# A minibinder against a bS18 acetyltransferase, swap by swap

The starting design was a 92-residue minibinder modelled against the [ribosomal protein bS18]-alanine N-acetyltransferase from Acidobacteriota. All structures and binding effects described here were computed, not measured.

Target sequence: MAALPEGYVIRQARREDVPEVARLEAVAFPDPWPAHLYLTEVGQPLRFQRVVCDGQGVLVAYLFACWQVDELHILKVATSPLHEGRGLATTLLEAAREEALRRRGRGVILEVRPSNRRAFALYRRLGYAAIGRRPRYYSDGEDAIVMFLSLANAS

Starting design: GIDRSVEKNGTRKRFVLSPERILIVSVEKGGKRASLRFDLSKVPSNEKDYLIAVFTRVLNRFIEAMLEAGLTEEEAKEAARFAKAAYRLVDK

The binder met the target through two helices. Early in helix 1, K48, D49, Y50 and I52 faced the target's W33, L37, H73, L75, K76 and Y137. Farther along, T56, L59 and N60 lay against the target's C66, Q68 and L46, while R57 paired with the target's E41. Helix 2 presented K77, R81, K84 and R88 to the target stretch from Q68 to E71, which includes an acidic turn.

Each step made one swap in the binder and was judged against the current lead, the best design up to that point.

## The middle of helix 1 and the tail

T56I replaced a helix 1 threonine that rested on the target's C66 and Q68 and hydrogen-bonded to Q68. The swap was predicted to diminish binding sharply and was dropped. The variant could not be placed reliably on the target. Isoleucine is larger than threonine and has no hydroxyl, so crowding or the missing hydrogen bond may have been responsible.

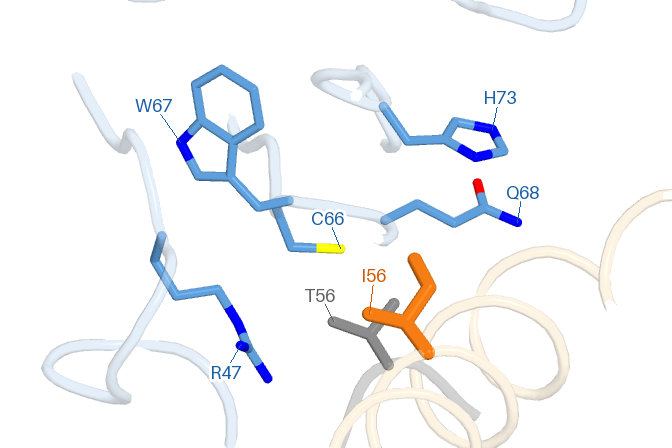
T56I near target C66, Q68 and H73, with the old side chain in gray, the new one in orange and target residues in blue. These views use one predicted model apiece and draw its polar contacts as dashes; the text goes by what most predictions agree on, which may be fewer bonds.

D91K reversed a charge in the binder's C-terminal tail, where D91 had no lasting contact with the target. By the model, the variant was about as likely to bind, and the current lead stayed. K91 only grazed the target's Y137, while the binder's L59 and K84 loosened their hold on target Q68. The lysine apparently found no useful partner.

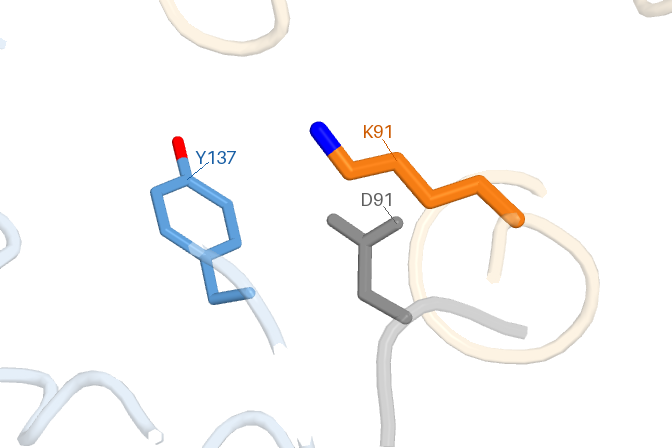
D91K beside target Y137, with the old binder overlaid on the new pose.

## Along the face of helix 1

Y50F removed the hydroxyl from a ring that lay against the target's W33 and L37. Predicted binding was essentially unchanged, so tyrosine remained. F50 touched the same residues; nearby, the binder's A53 reached target E41 and its I52 lost touch with target Y137. The ring seemed to supply most of what this position offered at that stage.

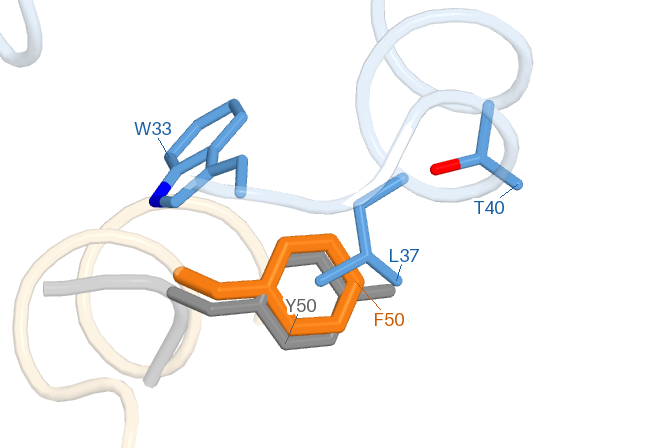
Y50F with target W33, L37 and T40.

T56E put a negative charge in place of the threonine seated on the target's C66 and Q68. The model rated this variant far less likely to bind, and T56 stayed. No dependable bound structure emerged. Since both a nonpolar and a charged replacement fared badly, this spot on the target's strand probably suited a small polar side chain.

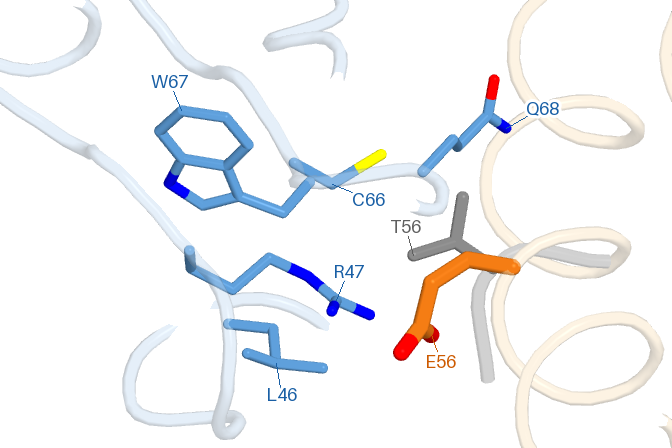
T56E with target L46, R47, C66, W67 and Q68.

I63Y changed a residue farther along helix 1 that had made no consistent contact with the target. It was predicted to boost binding greatly, and the variant became the current lead. Y63 leaned on the target's V69, as the binder's L59 now did too. The binder's N60 gained hydrogen bonds to the backbone of target W67 and V69, although its K84 lost the bond to the backbone of target Q68. The longer aromatic side chain probably bridged a gap and settled this end of the helix against the target.

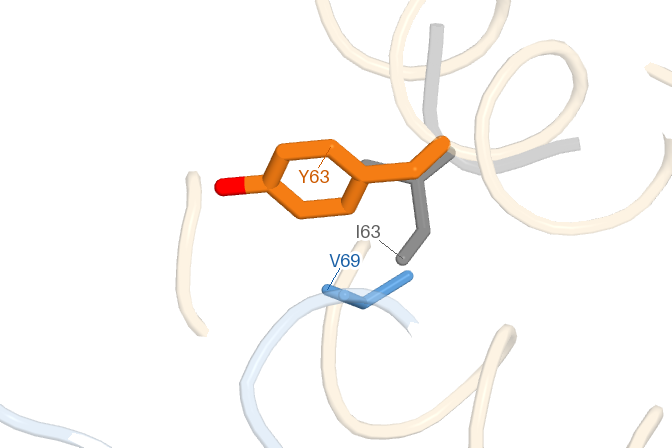
I63Y beside target V69, with the old binder overlaid on the new pose.

I52R introduced a positive charge where isoleucine had nestled among the target's H73, L75 and Y137. The result was less likely to bind, by the model, and was set aside. R52 still touched H73, formed a salt bridge with target E111 and hydrogen-bonded to Y137, but it left L75 and approached the target's positive R134. Repulsion and lost nonpolar contact may have outweighed the new polar bonds.

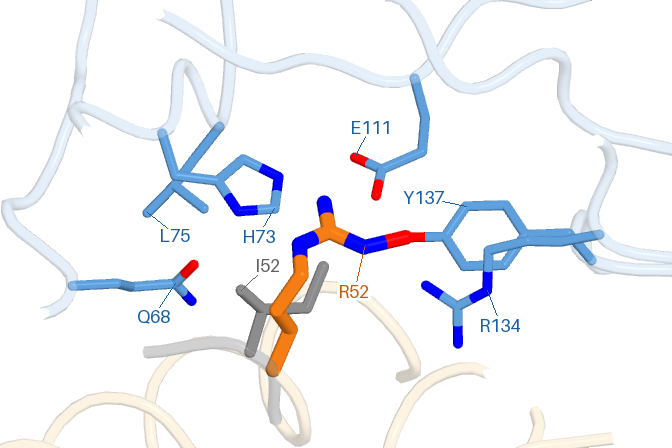
I52R among target H73, L75, E111, R134 and Y137.

## The tail and the target's Y137 loop

K92N altered the binder's C-terminal residue, a lysine that had just brushed the target's R136. The swap was predicted to boost binding and joined I63Y in the current lead. N92 hydrogen-bonded to the backbone of target P135. Elsewhere, binder D49 met target Y137 as binder I52 left it, and binder Y50 gained contact with target W33 and a hydrogen bond to target E41. Removing a positive charge beside an arginine plausibly helped, though the shifts along helix 1 may also have contributed.

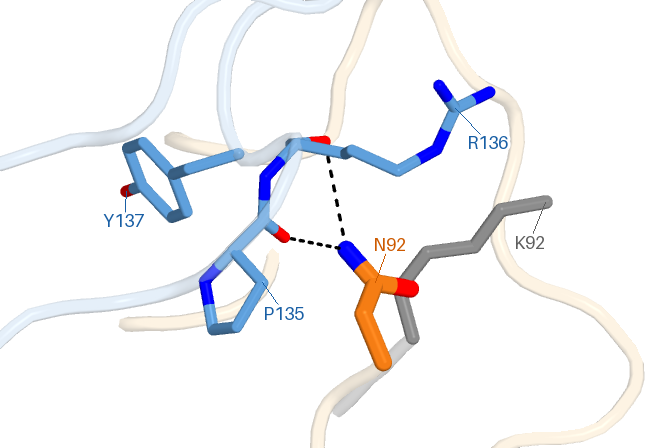
K92N with target P135, R136 and Y137.

## Helix 1 opposite the target's R47 and V69

R57D reversed the charge of a helix 1 arginine that, in the current lead, no longer had a stable partner on the target. By the model, binding became less likely, and the swap was discarded. D57 formed a salt bridge with the target's R47, and the binder's I52 and N60 regained target Y137 and L46, respectively. However, binder Y50 lost both its hydrogen bond and its packing with target E41, a trade that may have cost more than it returned.

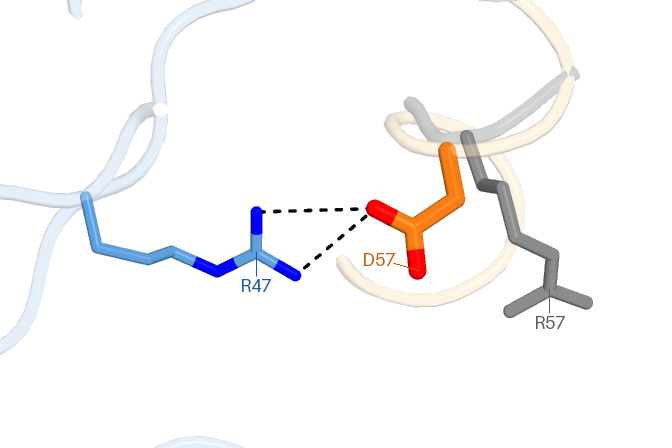
R57D opposite target R47.

Y63A cut the tyrosine resting on the target's V69 down to a methyl side chain. This was predicted to diminish binding severely, so Y63 was retained. The variant had no trustworthy placement on the target. Alanine was presumably too short to reach V69, in keeping with tyrosine's earlier advantage over isoleucine.

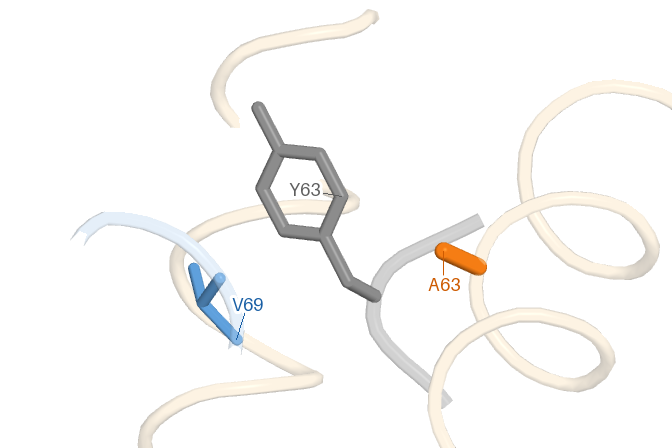
Y63A beside target V69.

L59W enlarged a helix 1 leucine that sat against the target's Q68 and V69. The variant was far less likely to bind, according to the model, and leucine stayed. Its bound arrangement was too uncertain to interpret, but tryptophan may simply have been too bulky. Room for an aromatic ring at binder position 63 did not imply room one helical turn away.

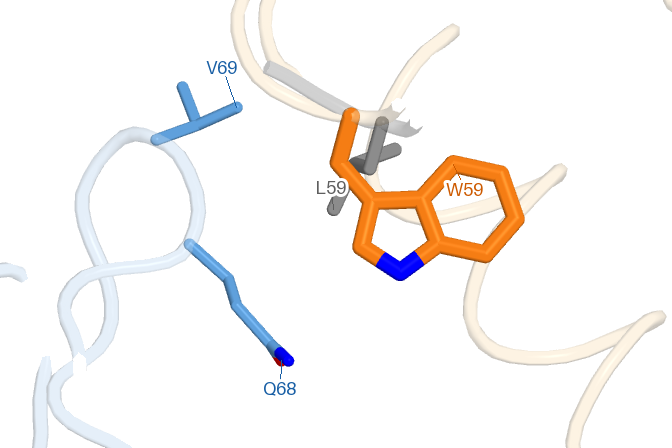
L59W with target Q68 and V69.

## Around the target's W33

E47L replaced a glutamate in the loop just before helix 1, where it had touched the target's L37. The model found the variant more likely to bind, and it became the current lead, keeping I63Y/K92N. L47 lay against the target's W33 instead. Binder D49 exchanged its packing on target Y137 for a hydrogen bond from its own backbone, and binder Y50 lost its hydrogen bond to target E41. Leucine probably matched this nonpolar patch better than a carboxylate, which is costly to remove from water.

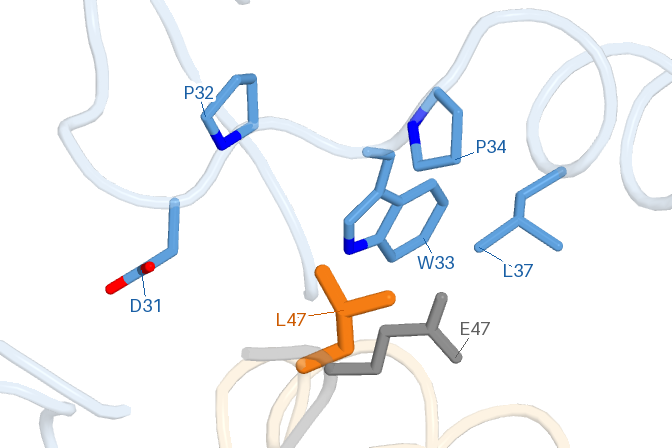
E47L with target D31, P32, W33, P34 and L37.

D49E added a methylene to an aspartate that lay on and hydrogen-bonded to target W33, paired with target K76 and bonded through its backbone to target Y137. The swap was predicted to diminish binding and was not kept. E49 preserved the salt bridge and pressed against W33 and K76, and binder L47 reached target L37, but the hydrogen bonds to W33 and Y137 were gone. With charge unchanged, side-chain length was the likely problem.

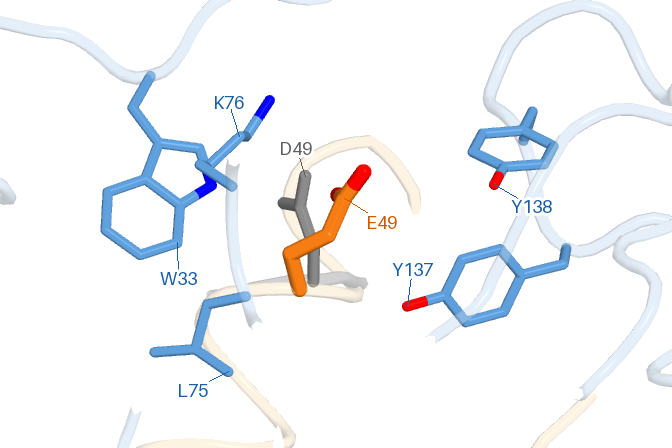
D49E with target W33, K76 and Y137.

## The flanks of helix 1

R57D was tried again, now alongside L47, with the arginine still lacking a regular target contact. This time predicted binding held about level, and the current lead stood. D57 again paired with the target's R47, with no contact changes elsewhere. Binder Y50 had no hydrogen bond to target E41 left to lose, which may explain the milder result. In neither setting did the added salt bridge bring a predicted gain.

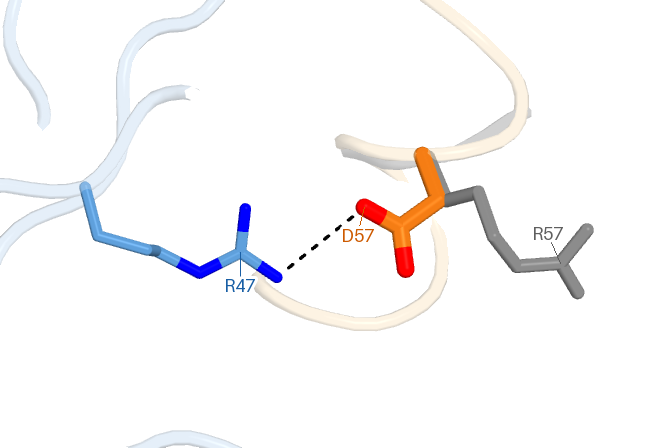
R57D and target R47.

K48L exchanged a lysine that lay along the target's Y137 for a branched, uncharged residue. By the model, the variant was much less likely to bind, and K48 remained. L48 still touched Y137, so the local contacts did not explain the drop. In the binder's tail, N92 gained a hydrogen bond to the backbone of target R136, while D91 lost a salt bridge it had by then formed with target R134. That rearrangement may have played a part.

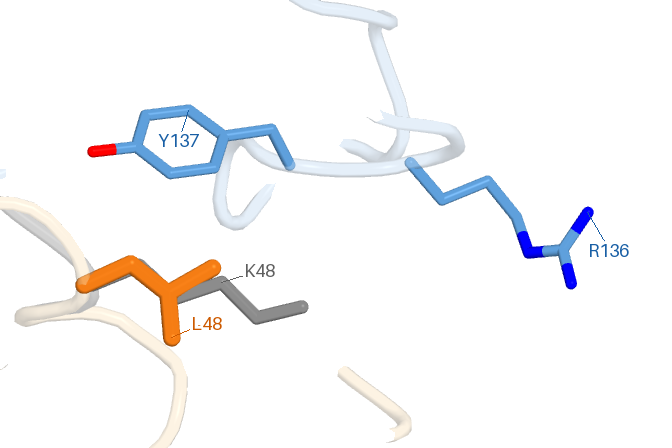
K48L beside target R136 and Y137.

Y50L removed the ring that spanned the target's W33, L37 and E41. It was predicted to diminish binding strongly and was rejected. L50 kept W33 and L37 but fell short of E41, and binder L47 lost contact with W33. Given that phenylalanine had been tolerated earlier, a broad aromatic surface probably mattered more here than nonpolar character alone.

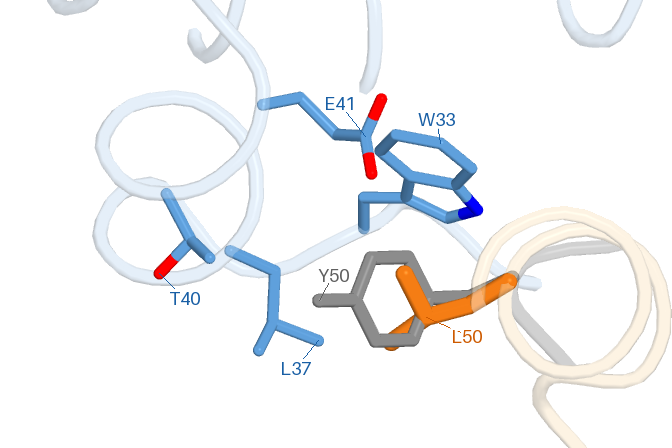
Y50L with target W33, L37, T40 and E41.

## The whole interface

The best design in the series carried E47L/I63Y/K92N. By the model, it was far more likely to bind than the starting design, and its interface was predicted with confidence.

Final design: GIDRSVEKNGTRKRFVLSPERILIVSVEKGGKRASLRFDLSKVPSNLKDYLIAVFTRVLNRFYEAMLEAGLTEEEAKEAARFAKAAYRLVDN

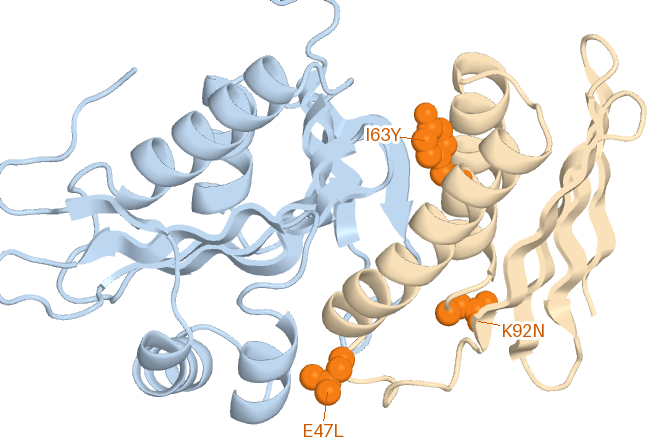
The final complex, with the target in pale blue, the binder in pale orange and the side chains changed by E47L/I63Y/K92N as orange spheres.

Against this target, the predictions favored a binder whose helix 1 was anchored at both ends. Near the target's W33 and Y137, they preferred a nonpolar L47, a lysine at 48, the short acid D49, an aromatic ring at 50 and isoleucine over arginine at 52. Along the target's C66 to V69, they favored the small polar T56, the medium-sized L59 and the aromatic Y63, with N60 bonding to the target backbone. In the tail, neutral N92 was preferred to lysine. The binder's R81 and K84 paired with the target's D70 and E71, although no swap tested helix 2.

The predictions argued against enlarging binder positions 56 or 59, lengthening D49, putting leucine at 48, or removing the rings at 50 and 63. They also gave no reward for the swaps that added salt bridges at 52 and 57, suggesting that close fit counted for more here than extra charge pairs.